Interviewer: The target is a bacterial PUA domain-containing protein: LKTKGSMMIDTGAVAALHLGKSLLSVGVTGIEGDFHKGDAICILNTDKHEIARGLTNYAASDAKKIMGHKSSAFENILGYGGCAEMIHRDDLVLHAGKKS

The starting design is an 85-residue minibinder: NNPWQPASPPLEELLVEFFQGLADTAELPDGRLFSFIRRKERRNFAYLLIRNEKTGKYYLIRFDDKTGEFLIKETTLKEAEKVFQ

In silico complex, binder last:
């Protein structure tokens, strides 16, 4: 599956992904690439190692505006209401580790 | 001797809330109330310092981002300072 960009995430988000949770924008620390809703995205840890891939709920421009913010702020930031999750857990694949 | 112990699954859920900055206090189903004190990343580990608000005891958490393992041990503020300096 070809990816259109990447998101760097903090360790709190890494911990959430290991528990099978969705990626929240509050844990996103970097955005690269030009992508649209539904595109596949590489998810990088703080060492820039790819730990997961997923389908983004937000285009790159909107993702950059909301990164680091809680979903309660999205309407004020974007001017519209959208998904609470940056990438929903059902659209996210964590790369192999001992926990799975 | 004060070895690291695995965190229970309900505690792991609470710890993720603290790691993500989504809460400053949280309660486990068994009624234990914890508050977030500090967080720090060191190489491939992330650390939390939390306090049980009913006992006043402090706990150090270590998360390994390669294995997904949460470890916990009781600590003091003075001992935890060595991690967070």
């Amino acid at each position: 599956l070809k990816t259109k960009g990447s998101m760097m995430i903090d360790t709190g988000a890494v911990a959430a992904l290991h528990l099978g949770k969705s990626l929240l924008s509050v844990g996103v620390t970097g955005i690269e690439g030009d992508f649209h809703k539904g595109d596949a995205i590489c998810i990088l840890n703080t060492d820039k190692h790819e730990i997961a891939r997923g389908l983004t709920n937000y285009a790159a421009s909107d993702a950059k505006k909301i990164m680091g913010h809680k979903s309660s702020a999205f309407e004020n930031i974007l001017g519209y209401g959208g998904c609470a999750e940056m990438i929903h857990r059902d659209d996210l694949v964590l790369h192999a580790g001992k926990k799975s | 001797n004060n070895p690291w112990q695995p965190a229970s699954p309900p505690l792991e859920e609470l710890l993720v809330e603290f790691f993500q900055g989504l809460a400053d206090t949280a309660e486990l189903p068994d009624g234990r109330l914890f508050s977030f004190i500090r967080r720090k990343e060191r190489r491939n580990f992330a650390y939390l310092l939390i306090r049980n608000e009913k006992t006043g005891k402090y706990y150090l958490i270590r998360f390994d981002d390669k294995t997904g393992e949460f470890l916990i041990k009781e600590t003091t503020l003075k001992e935890a300072e060595k991690v967070f300096q």

Where do they meet?

Designer: Mainly along the target's helix from T11 to L19. From its first helix, the binder sets E12, V16 and Q20 against this stretch, while E13 forms a salt bridge with target K21. Its strands contribute E41, A46, F63 and F70. All structures and binding outcomes here are computed, not measured.

Interviewer: What comes of editing the binder with E to Q at position 13 and E to G at position 41?

Designer: The candidate ranks lower than the start. Glutamine gives up the charge that pairs with target K21, and glycine removes a side chain that hydrogen-bonds to target T11. No reliable pose emerges, and either loss could be responsible.

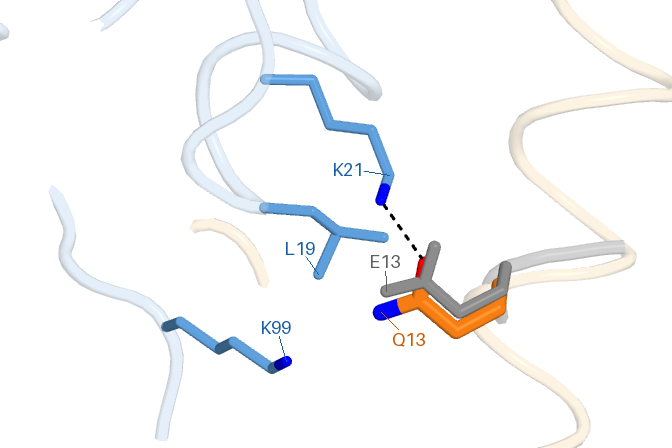
E to Q at position 13, with the old side chain gray, the new one orange, and target L19, K21 and K99 blue. Each close-up shows one of several predicted models, with close polar atoms joined by dashes; the text counts only contacts that most of the models share.

Interviewer: And F to Y at position 45?

Designer: It ranks about level, so the start remains the current lead. Neither ring at this third-strand position keeps contact with the target, which may explain why an added hydroxyl matters little.

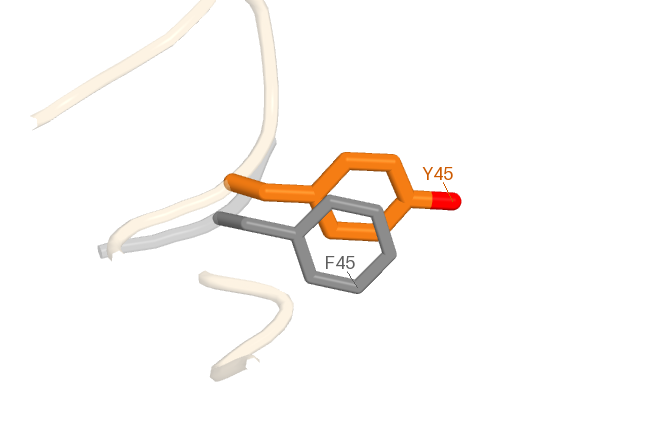
F to Y at position 45, with no target residue near enough to draw.

Interviewer: What about E to L at position 12 with F to Y at position 63?

Designer: That pair underperforms badly in silico. Originally, E12 rests on target L19, and F63 covers target T11, V14, A15 and H18. The candidate has no dependable placement. Burying a hydroxyl on that largely nonpolar patch could be costly, but the edits are not tested separately.

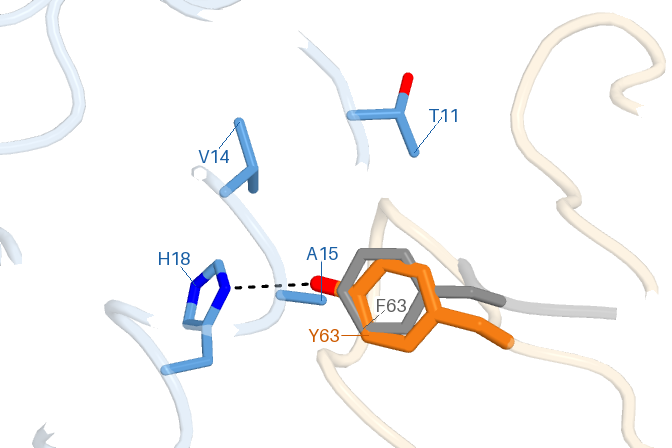
F to Y at position 63, beside target T11, V14, A15 and H18.

Interviewer: How does R to K at position 43 fare?

Designer: Its rank is essentially unchanged, and the edit is not kept. Both loop residues are positive, and neither steadily engages the target in this design.

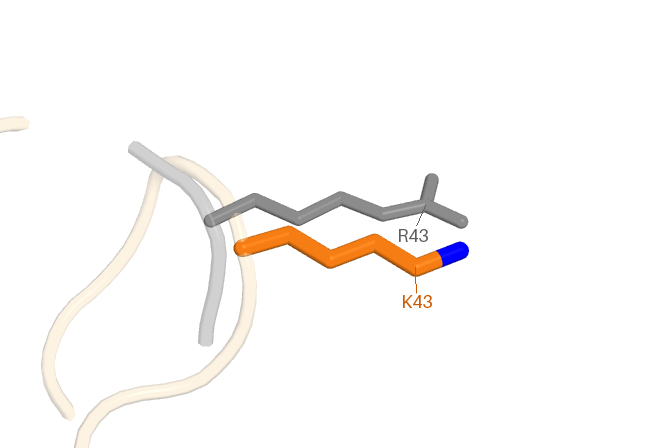
R to K at position 43, with no target residue in drawing range.

Interviewer: And A to I at position 46?

Designer: By the model, it is far less likely to bind. Alanine's methyl group, on the third strand, fits against target T11. With isoleucine the pose becomes uncertain, suggesting too little room for a branched side chain.

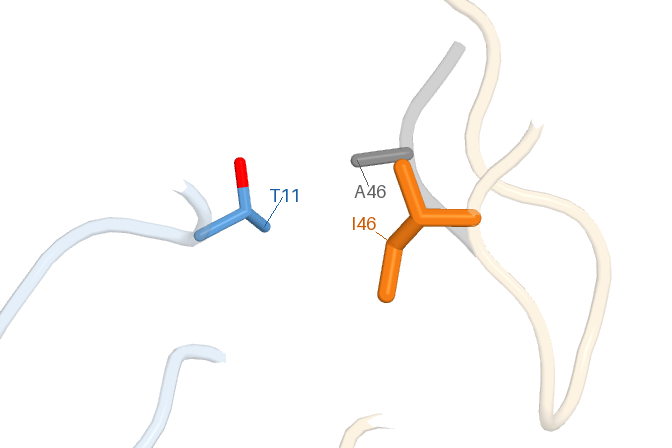
A to I at position 46, beside target T11.

Interviewer: What about A to L at position 46?

Designer: It ranks lower too, again without a trustworthy pose. Leucine branches farther from the backbone but is just as bulky, so size seems to be the shared problem next to target T11.

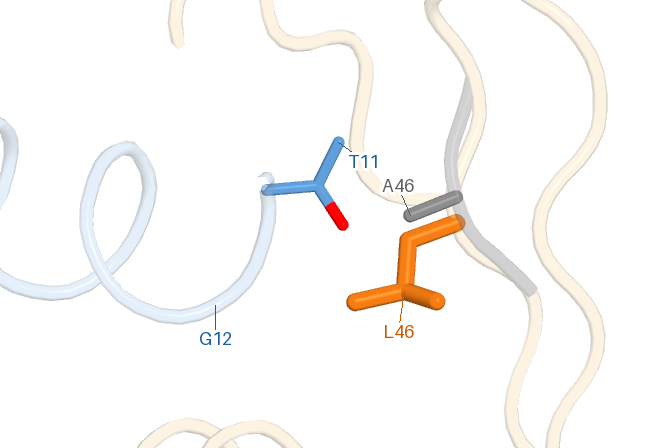
A to L at position 46, beside target T11 and G12.

Interviewer: And V to I at position 16 with N to A at position 44?

Designer: This candidate underperforms in silico. V16 nestles among target A15, A16 and L19, while loop residue N44 only grazes target D47. The edited binder cannot be placed with confidence. An extra carbon may crowd the helix contact, though the loop edit could also matter.

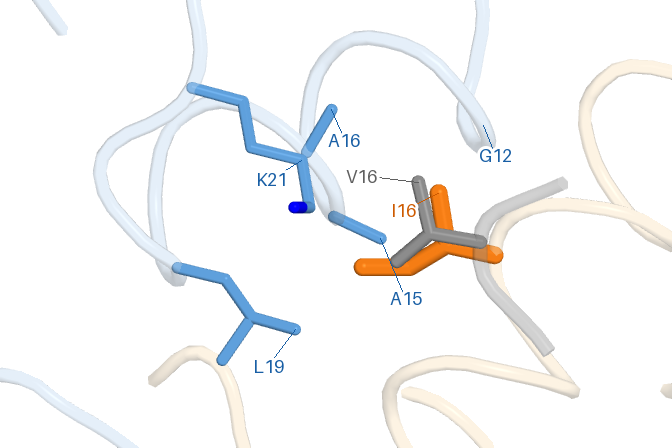
V to I at position 16, with target G12, A15, A16, L19 and K21.

Interviewer: What does F to D at position 19 do?

Designer: It ranks higher and becomes the current lead. F19, on the first helix, merely brushes target G12, whereas aspartate sits near target D10, a like charge. Binder Q20 shifts from target G12 to L24, and binder E41 settles against target D10, another like charge. Hydrogen bonds from E41 to target T11 and from the D65 backbone to target H18 disappear. These contacts do not readily explain the gain.

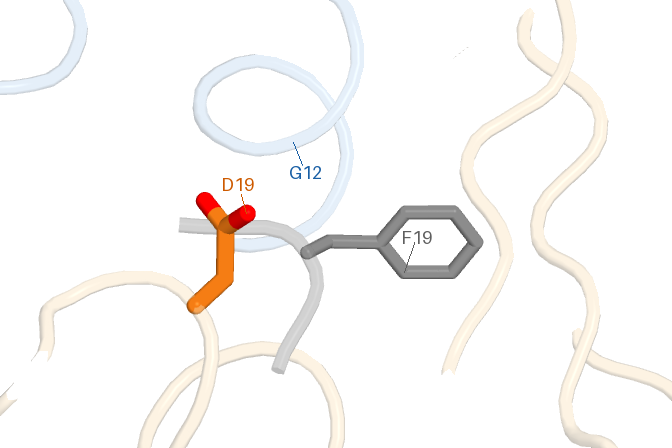
F to D at position 19, beside target G12.

Interviewer: And E to F at position 12?

Designer: The model finds it less likely to bind than the current lead. Both side chains lie against target L19, and binder L22 gains contact with target L24. A more hydrophobic partner for leucine seems reasonable, so the cause of the drop is unclear.

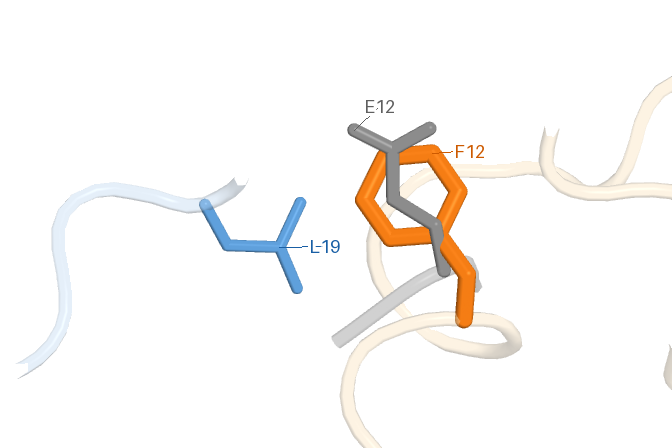
E to F at position 12, beside target L19.

Interviewer: How about F to Y at position 70?

Designer: It ranks far lower, with no convincing pose. F70, on the fifth strand, presses against target A15 and L19. Neither side chain can hydrogen-bond, so tyrosine's hydroxyl probably lacks either a partner or space.

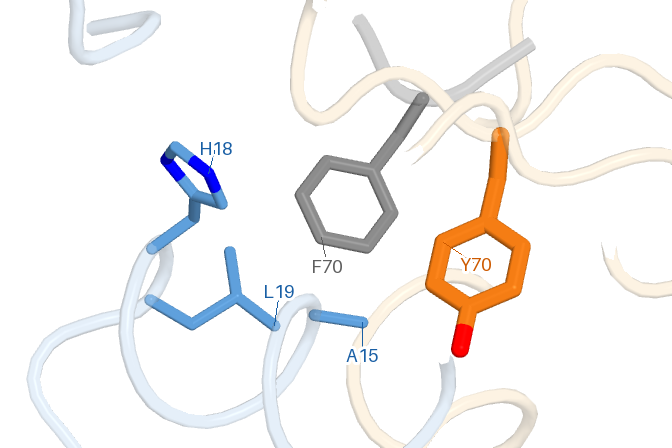
F to Y at position 70, with target A15, H18 and L19.

Interviewer: What happens with R to K at position 43 on the current lead?

Designer: This time it strongly outperforms in silico and is carried forward. In the D19 design, R43 makes a backbone hydrogen bond to target T11, while lysine only skims target T11 and T46. That leaves the gain unexplained, but shows that an edit's effect can depend on the rest of the sequence.

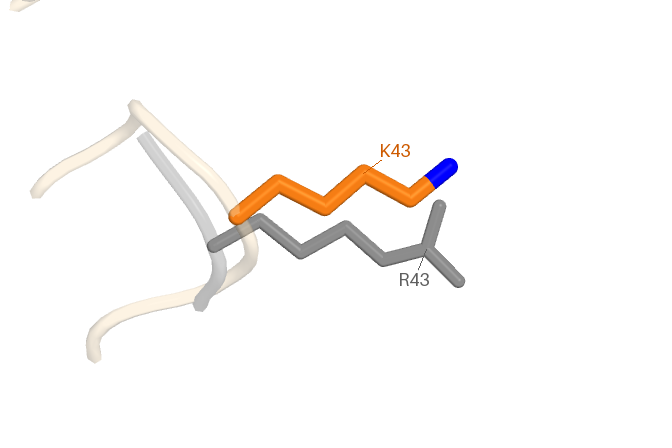
R to K at position 43, with no target residue close enough to show.

Interviewer: And D to W at position 19 with G to L at position 68?

Designer: The candidate is more likely to bind, by the model, and becomes the current lead. Tryptophan removes a negative charge near target D10, hydrogen-bonds to it, and lies across it and G12. On the fifth strand, leucine leans on target H18, which glycine hardly reaches. Binder Q20 also gains target V26, while F63 loses target H18 and E41 loses a hydrogen bond to the target's G12 backbone. Both edits plausibly help, but neither can be credited alone.

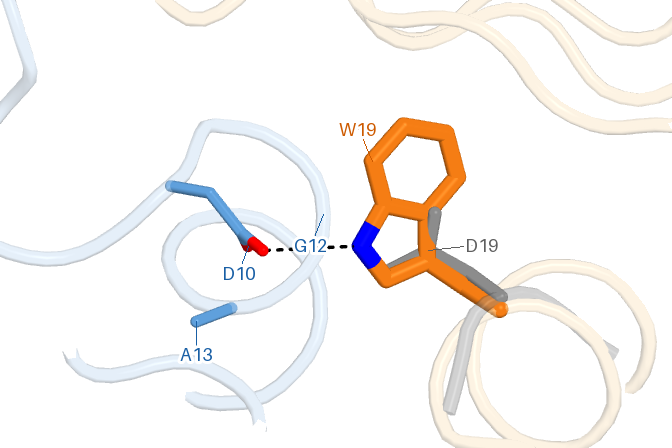
D to W at position 19, with target D10, G12 and A13.

Interviewer: What about K to Y at position 43?

Designer: The two rank about equally, so lysine stays. Tyrosine makes the same glancing contact with target T11 and T46, and its ring apparently adds little.

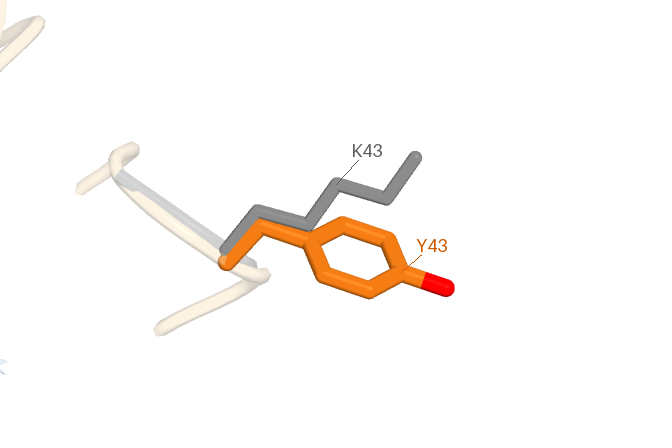
K to Y at position 43, with no target residue near enough to appear.

Interviewer: And E to R at position 13?

Designer: By the model, binding is about as likely as before, and E13 stays. The salt bridge to target K21 gives way to a faint touch on target L19. Tolerating a charge reversal suggests that the bridge contributes little here.

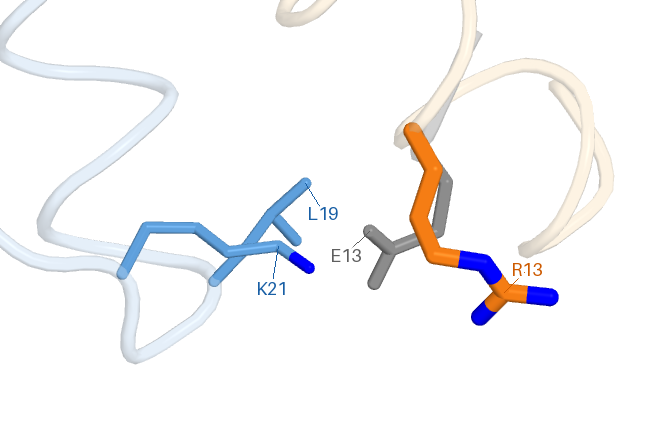
E to R at position 13, beside target L19 and K21.

Interviewer: How does F to H at position 45 do?

Designer: It underperforms in silico. Either ring scarcely reaches target T11, but binder E12 loses its contact with target L19. The smaller, more polar histidine may act indirectly, perhaps by supporting the binder's fold less well.

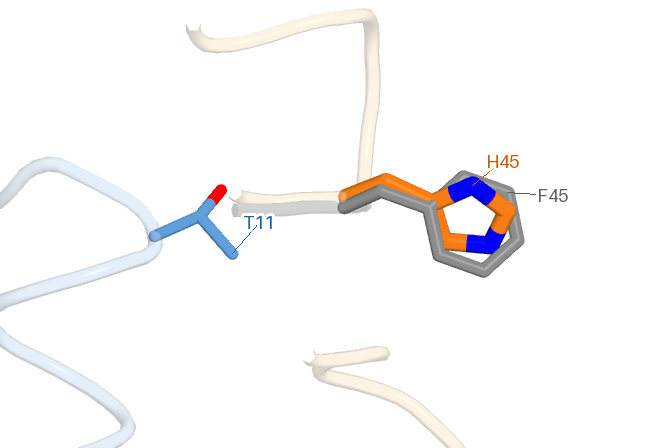
F to H at position 45, beside target T11.

Interviewer: And W to E at position 19?

Designer: That ranks far lower. Glutamate still meets target G12 but loses the hydrogen bond and packing with target D10. Binder Q20 lets go of target V26, and the G21 backbone loses its hydrogen bond to target K70, although E41 regains its bond to the target's G12 backbone. Since aspartate outranks phenylalanine here, charge alone is an unlikely explanation, and tryptophan's particular fit probably matters.

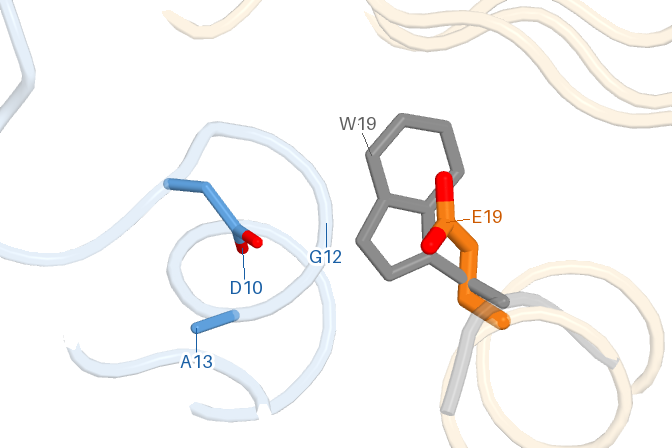
W to E at position 19, with target D10, G12 and A13.

Interviewer: What about N to T at position 44 with F to W at position 63?

Designer: The model makes this candidate much less likely to bind. Threonine loses asparagine's light touch on target T11. W63 keeps target T11, V14 and A15 and adds H18, but binder E12 parts from target L19, and W19 from target D10. The larger ring may push the first helix away, though the loop edit cannot be excluded.

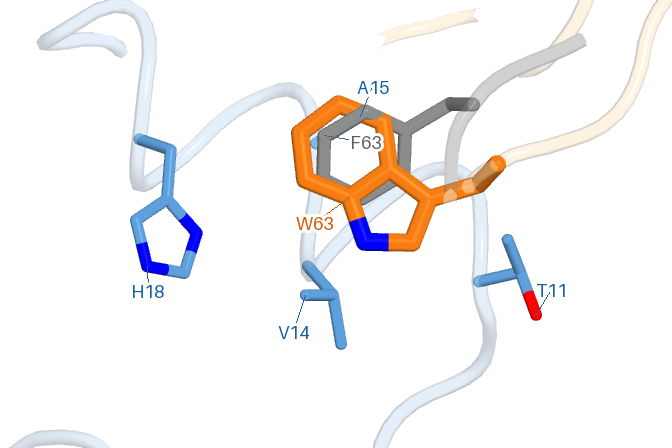
F to W at position 63, with target T11, V14, A15 and H18.

Interviewer: Which design ranks highest overall?

Designer: The one carrying W19, K43 and L68, which ranks far above the start and has a confidently predicted interface: NNPWQPASPPLEELLVEFWQGLADTAELPDGRLFSFIRRKERKNFAYLLIRNEKTGKYYLIRFDDKTLEFLIKETTLKEAEKVFQ

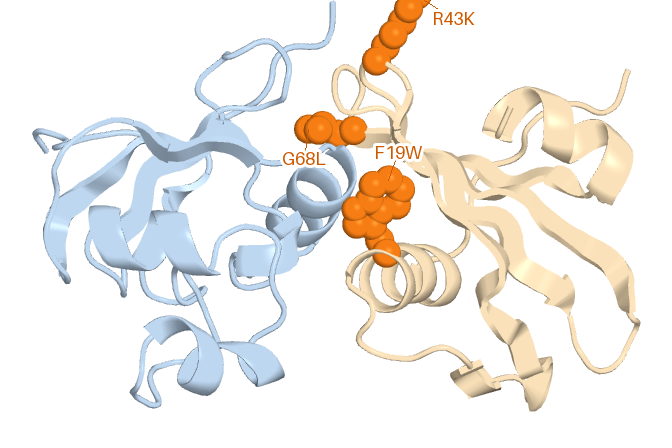
The final complex, with the target pale blue, the binder pale orange, and side chains that differ from the start as orange spheres.

Interviewer: So what does this target want from a binder?

Designer: The predictions favor a snug, mostly nonpolar cover for its helix: small A46 against target T11, V16 against target A15 and A16, F63 over target T11, V14 and A15, and F70 on target A15 and L19. Around that core, they favor a hydrogen-bonding tryptophan at 19 beside target D10, together with leucine at 68 on target H18. Glutamate is preferred to phenylalanine at 12, lysine or tyrosine suits 43 in the later designs, and 13 tolerates either charge.

They disfavor bulk at 46, a hydroxyl at 70, histidine at 45, and glutamate in place of W19. Enlarging V16 or F63, or removing the E41 side chain, also looks risky, though that evidence comes only from paired edits.